# A nanobody against a PaaI family thioesterase

The surface this nanobody covers, on a PaaI family thioesterase from a Lachnospiraceae bacterium, takes in an N-terminal strand, one face of a helix and a loop near the C-terminus. All structures here are models, so every effect on binding is a prediction, not a measurement.

Target: MEIIEIKEGYAKAVLRVDERKVNPIGSVHGGCLFTLADTTAGSAATSHGVWMTTLDADIHFMRPALHQKTLYAEANEIKRGANISLYSVSITDEEGAELVRATFTFASLHKPIEDMGPDNENR

Starting nanobody: EVQLVESGGGQVETGGSLRLSCQASGSTGSILIMAWFRQRPGKEREFVATIAVAAGTTTYGSSVKGRFTISRDNAKSTVYLQMNSLKPEDTAVYYCYAREYFRQSWGQGTQVTVSS

Numbering is sequential along each chain, with no antibody scheme. Target residues are labeled as such; all others are the nanobody's. Each design is compared with the reference, the best design so far, initially the starting nanobody.

## Ser30Gly and Gln104Leu

Judged against the reference, this design's predicted hold is looser. In CDR1, Ser30 rests against target Ile3, whereas glycine makes no lasting contact. In CDR3, position 104 leaves target Pro118 and only grazes target residues 120–122. The nanobody docks differently, and neither mutation can be blamed alone.

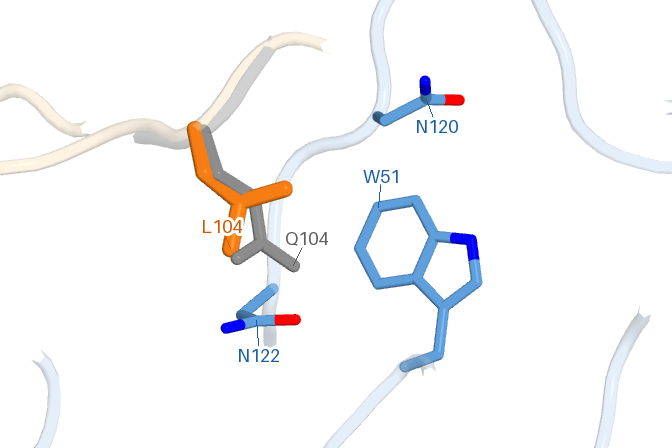
Gln104Leu near target Trp51, Asn120 and Asn122, with the old binder laid onto the new pose (old side chain gray, new orange, target blue). Throughout, dashed lines are the polar contacts of just the one model drawn; the description keeps to bonds found in a majority of the models.

## Gly29Glu

Gly29Glu gives a worse predicted binder. Gly29 in CDR1 forms a backbone-to-backbone hydrogen bond with target Ile6; glutamate finds no stable partner, and the docking changes. This close approach may need glycine's small size or flexibility.

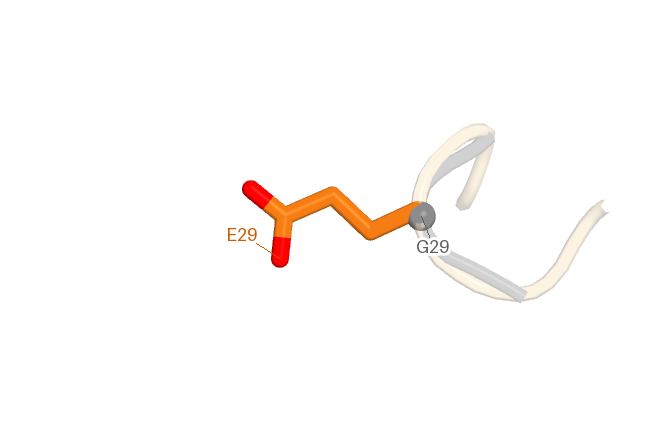
Gly29Glu, with the old binder laid onto the new pose and no target residue near enough to draw.

## Ser30Gly and Thr57Arg

With these mutations, the nanobody is predicted to bind more readily. Gly30 replaces serine's packing against target Ile3 with a backbone hydrogen bond to it. In CDR2, Arg57 brushes target His48, where threonine had no lasting contact. Ser27 also gains a hydrogen bond to target Glu2. Closer pairing with the strand may help, but the mutations' effects cannot be separated. Both enter the reference.

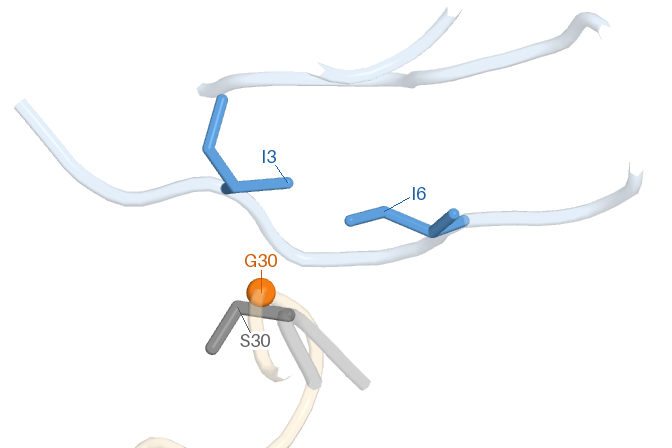
Ser30Gly beside target Ile3 and Ile6.

## Gly30Ile and Arg57Tyr

The bottom line for this pair is much poorer predicted binding. Gly30's bond to target Ile3 and Arg57's light touch on target His48 give way to a model with no reliable docking. Branched isoleucine may crowd the strand, though tyrosine could also be responsible.

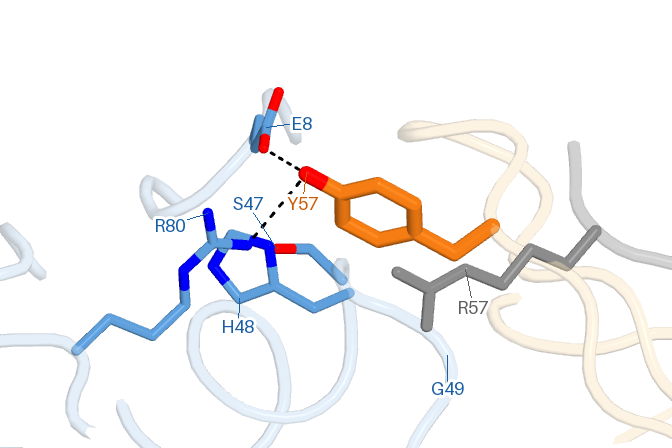
Arg57Tyr amid target Glu8, Ser47, His48, Gly49 and Arg80.

## Ala54Leu

Engagement with the target likely intensifies with Ala54Leu. In CDR2, alanine lies against target Lys7 and Glu8, while leucine reaches target Ser47 on the helix, perhaps filling space better. Elsewhere, some contacts lapse, but Glu1 gains a backbone hydrogen bond to target Glu2, Tyr101 meets target Ser43 and Phe102 meets target Met1. Leu54 is carried forward.

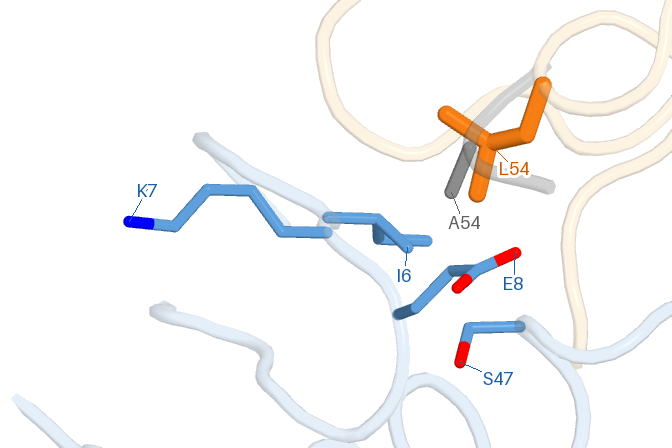
Ala54Leu among target Ile6, Lys7, Glu8 and Ser47.

## Arg99Asn and Tyr101His

This design's modeled hold is far looser than the reference's. Within CDR3, Arg99 leans on target Trp51, and Tyr101 covers target Thr39, Gly42 and Ser43. With smaller polar residues at both positions, no dependable arrangement emerges. Either loss could be the cause.

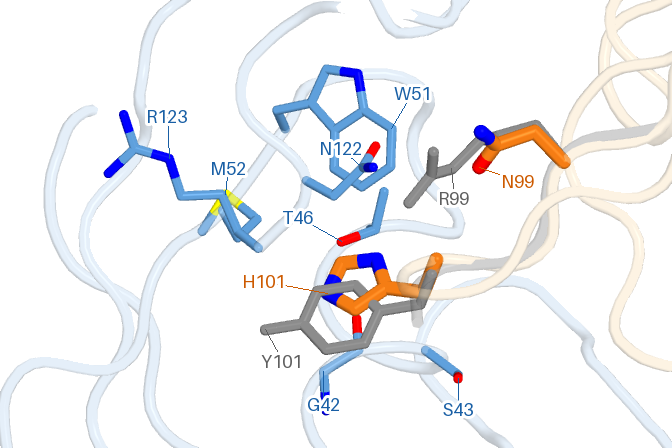
Arg99Asn and Tyr101His laid onto the earlier pose, near target Gly42, Ser43, Thr46 and Trp51.

## Ser27Asn

Ser27Asn brings essentially no change in predicted binding. Asparagine keeps this CDR1 position against target Glu2 and adds a hydrogen bond to it. However, Glu100 now sits near that same negative charge, possibly canceling the benefit. The reference keeps serine.

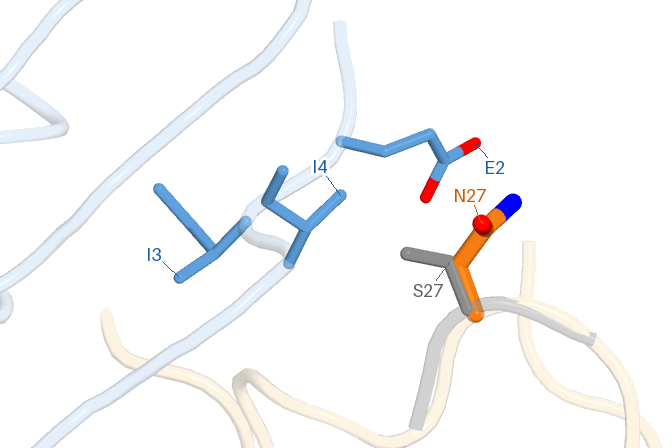
Ser27Asn beside target Glu2, Ile3 and Ile4.

## Ser27Lys

Carrying Ser27Lys, the nanobody is expected to bind less readily. Lysine touches target Glu2, as serine does, but forms no salt bridge, and Gly30 loses its bond to target Ile3. A nearby opposite charge does not guarantee a useful pairing.

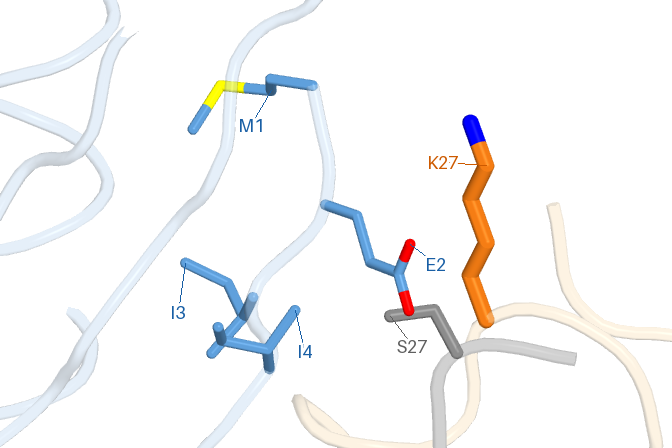
Ser27Lys near target Met1, Glu2, Ile3 and Ile4.

## Tyr101Arg

For Tyr101Arg, the prediction is much poorer binding. Arginine keeps contact with target Gly42, reaches target Trp51 and hydrogen-bonds to the backbone of target Met52, but abandons target Thr39 and Ser43. Glu1, Gly29 and Gly30 all lose their bonds to the strand. A flexible, charged chain seems a poor substitute for a flat ring on this helix.

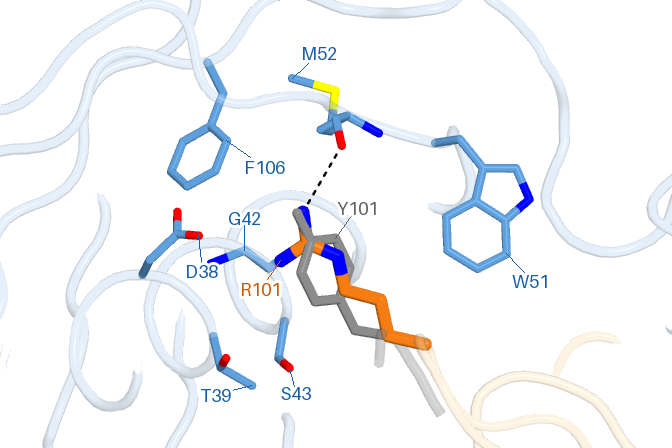
Tyr101Arg near target Thr39, Gly42, Ser43, Trp51 and Met52.

## Ser27Tyr and Tyr101Phe

Engagement likely remains steady with this pair. Tyr27 stays against target Glu2, while Phe101 retains tyrosine's helix contacts and adds target Trp51. This suggests the ring at 101 matters more than its hydroxyl, although the mutations could offset each other. Gly30's bond disappears here too, so its loss alone may not explain Ser27Lys. Neither mutation is kept.

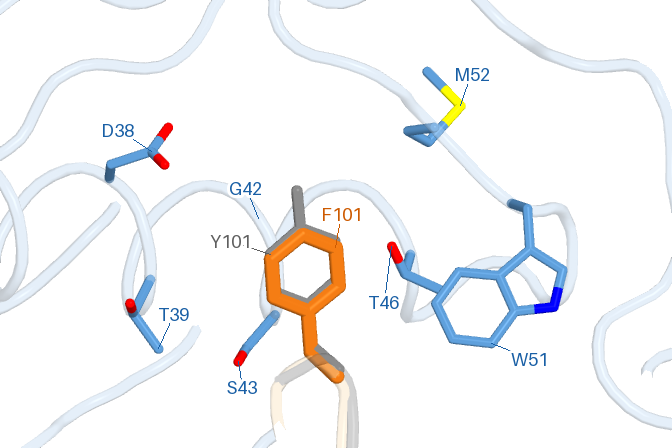
Tyr101Phe with target Thr39, Gly42, Ser43 and Trp51.

## Arg103Ala

Against the reference, Arg103Ala has a looser predicted hold. This CDR3 arginine forms a salt bridge with target Glu2, which alanine cannot reach. The strand bonds from Glu1 and Gly29 also go, as does Tyr101's contact with target Thr39. The charge pair probably steadies the surrounding interface.

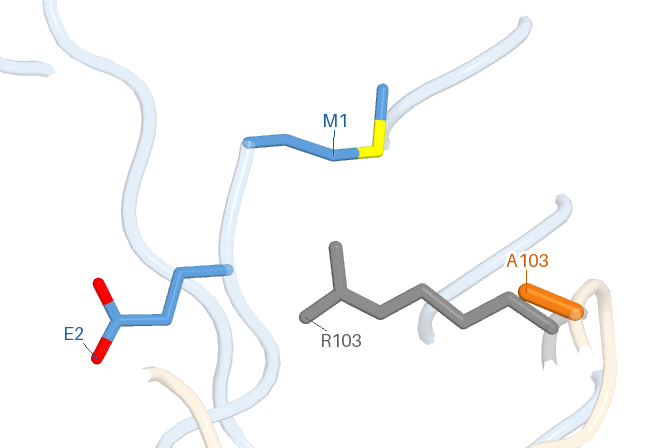
Arg103Ala beside target Met1 and Glu2.

## Tyr101Gly

Tyr101Gly makes a far worse predicted binder. Removing the ring that covers target Thr39, Gly42 and Ser43 leaves no credible docking. Glycine offers no side chain to the helix and may also loosen CDR3.

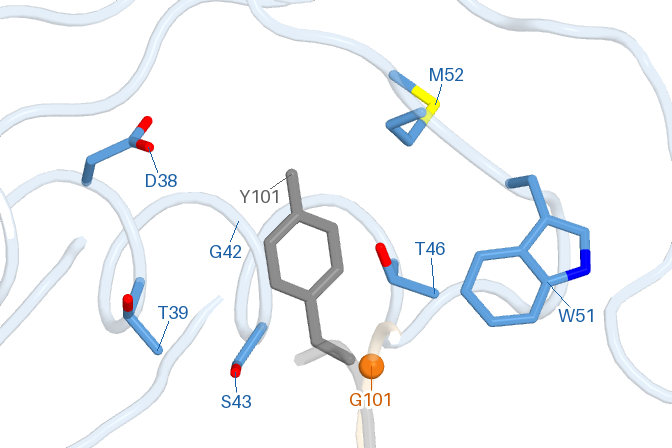
Tyr101Gly near target Thr39, Gly42, Ser43 and Trp51.

## Arg99Leu

With Arg99Leu, the nanobody binds less readily in the model. Leucine still touches target Trp51. Framework Phe37 leaves target Pro118 and, with Phe47 and Thr50, meets target Met116. These contacts do not explain the decline, though arginine's long, charged side chain may suit the tryptophan ring better.

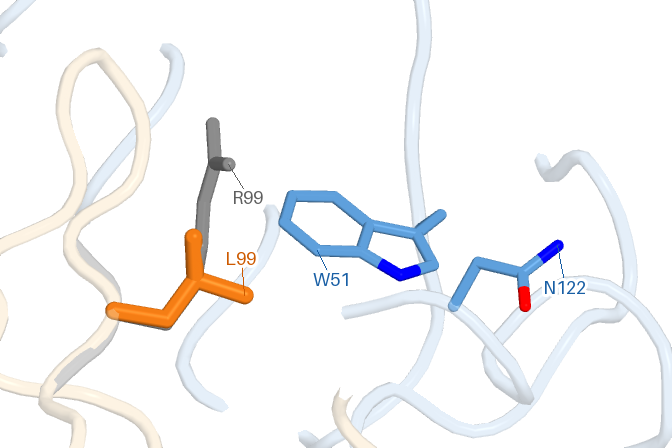
Arg99Leu beside target Trp51 and Asn122.

## Arg99Tyr

The computed result for Arg99Tyr is much poorer binding. Tyrosine also keeps contact with target Trp51, but the nanobody shifts, and Glu1, Gly29 and Gly30 lose their strand bonds. New contacts, including Leu32 with target Ser47, do not compensate. Merely touching the tryptophan appears insufficient.

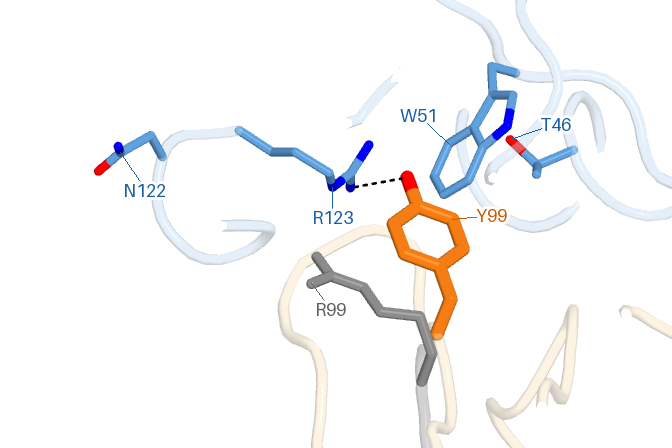
Arg99Tyr near target Thr46, Trp51, Asn122 and Arg123.

## Phe102Leu

Engagement likely fades with Phe102Leu. This CDR3 phenylalanine spans target Met1, Ile3 and Thr39, linking the N-terminus to the helix. Leucine retains only target Thr39, and Arg103's new hydrogen bond to the backbone of target Met1 does not make up the difference. The ring's reach seems important.

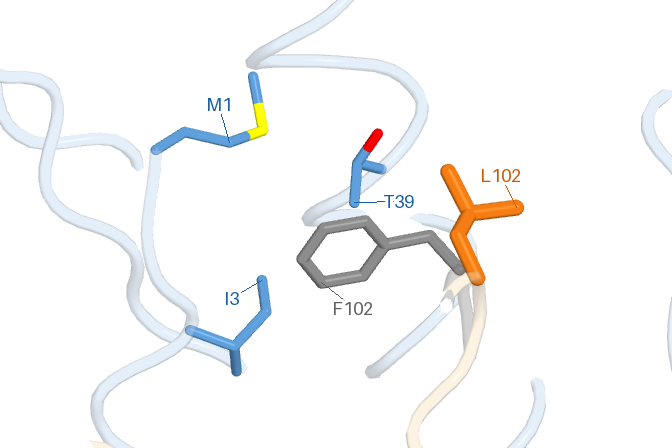
Phe102Leu with target Met1, Ile3 and Thr39.

## Gly29Ser and Phe102Pro

Here the predicted hold is looser than the reference's. Ser29 trades the backbone bond with target Ile6 for contact with target Ile4. Pro102 loses target Met1 and Ile3 and scarcely reaches target Thr39. The bonds from Glu1 and Gly30 and the Arg103 salt bridge also vanish. Both positions have proved sensitive, so either mutation may contribute.

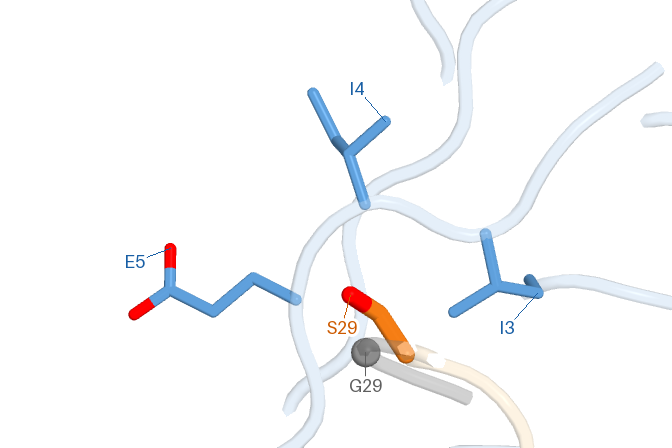
Gly29Ser beside target Ile3, Ile4 and Glu5.

## Thr50Ser

Thr50Ser yields a better predicted binder. In CDR2, threonine rests against target Glu114; serine hydrogen-bonds to that residue's backbone and touches target Met116. Thr59 also bonds to the backbone of target Glu114, while Phe37 leaves target Pro118 to join Phe47 against target Met116. Dropping a methyl group may let the loop settle closer. Arg99Leu also gained the methionine contacts, so the hydrogen bonds may be the difference. Ser50 joins the reference.

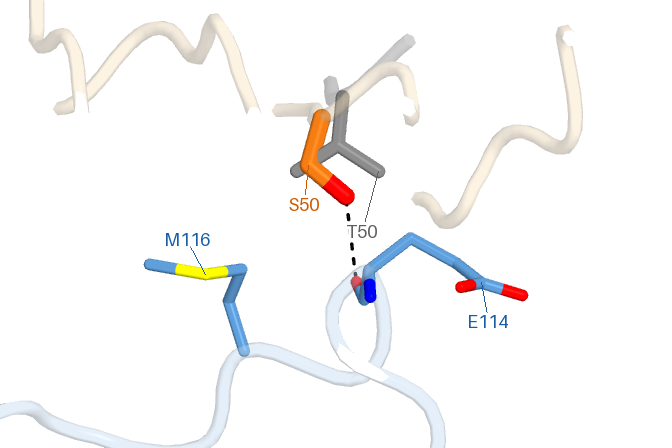
Thr50Ser with target Glu114 and Met116.

## Tyr101Gly on the Ser50 reference

With Tyr101Gly in this background, the nanobody is predicted to bind far less readily. Tyrosine's helix contacts shrink to a faint touch on target Ser43. Gly30 loses its bond, and Phe102 leaves target Met1 and Ile3. The improved loop contacts apparently cannot replace the ring.

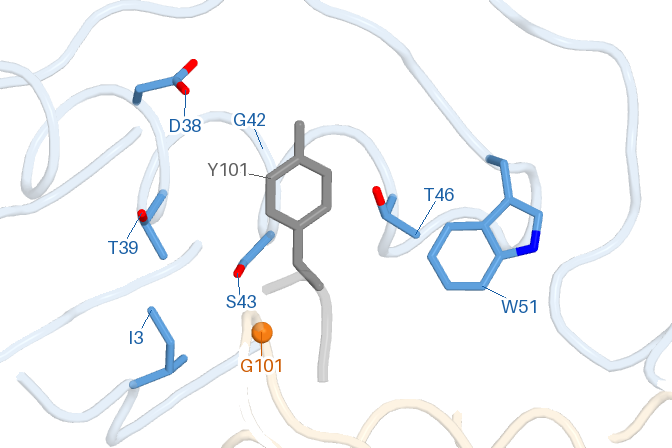
Tyr101Gly near target Ile3, Thr39, Gly42, Ser43 and Trp51.

## The resulting design

The best design carries Ser30Gly, Thr50Ser, Ala54Leu and Thr57Arg. Its interface is modeled with confidence, and its predicted binding is far better than the starting nanobody's.

Final nanobody: EVQLVESGGGQVETGGSLRLSCQASGSTGGILIMAWFRQRPGKEREFVASIAVLAGRTTYGSSVKGRFTISRDNAKSTVYLQMNSLKPEDTAVYYCYAREYFRQSWGQGTQVTVSS

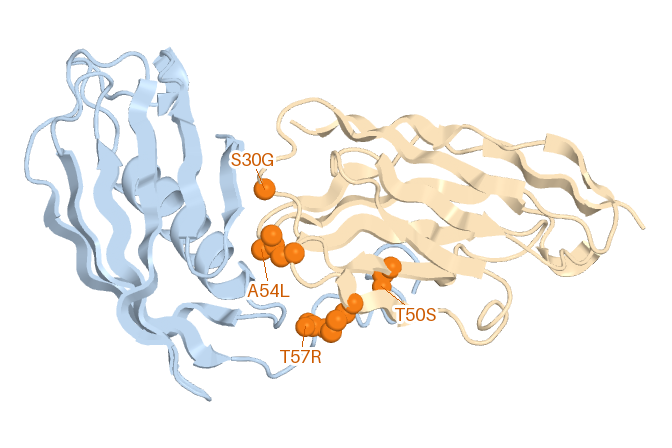
The final complex, with the target pale blue, the nanobody pale orange and side chains that differ from the start as orange spheres.

## What this target wants

Along the strand, the predictions favor glycines at 29 and 30, bonding backbone to backbone with target Ile6 and Ile3, and Arg103 paired with target Glu2. On the helix, they favor an aromatic ring at 101, Phe102 reaching across to the N-terminus, and Leu54 against target Ser47. Beside target Trp51, Arg99 outperforms every replacement tried.

At the C-terminal loop, the models prefer a small hydroxyl side chain at 50, bonding to the backbone of target Glu114, with Phe37 and Phe47 against target Met116. In the final model, Arg57 forms a salt bridge with target Glu114 and a hydrogen bond to the backbone of target Gly49, though its contribution is never isolated.

The predictions argue against adding side chains at 29 or 30, removing the rings at 101 or 102, replacing Arg99 or Arg103, and placing lysine at the otherwise fairly tolerant position 27.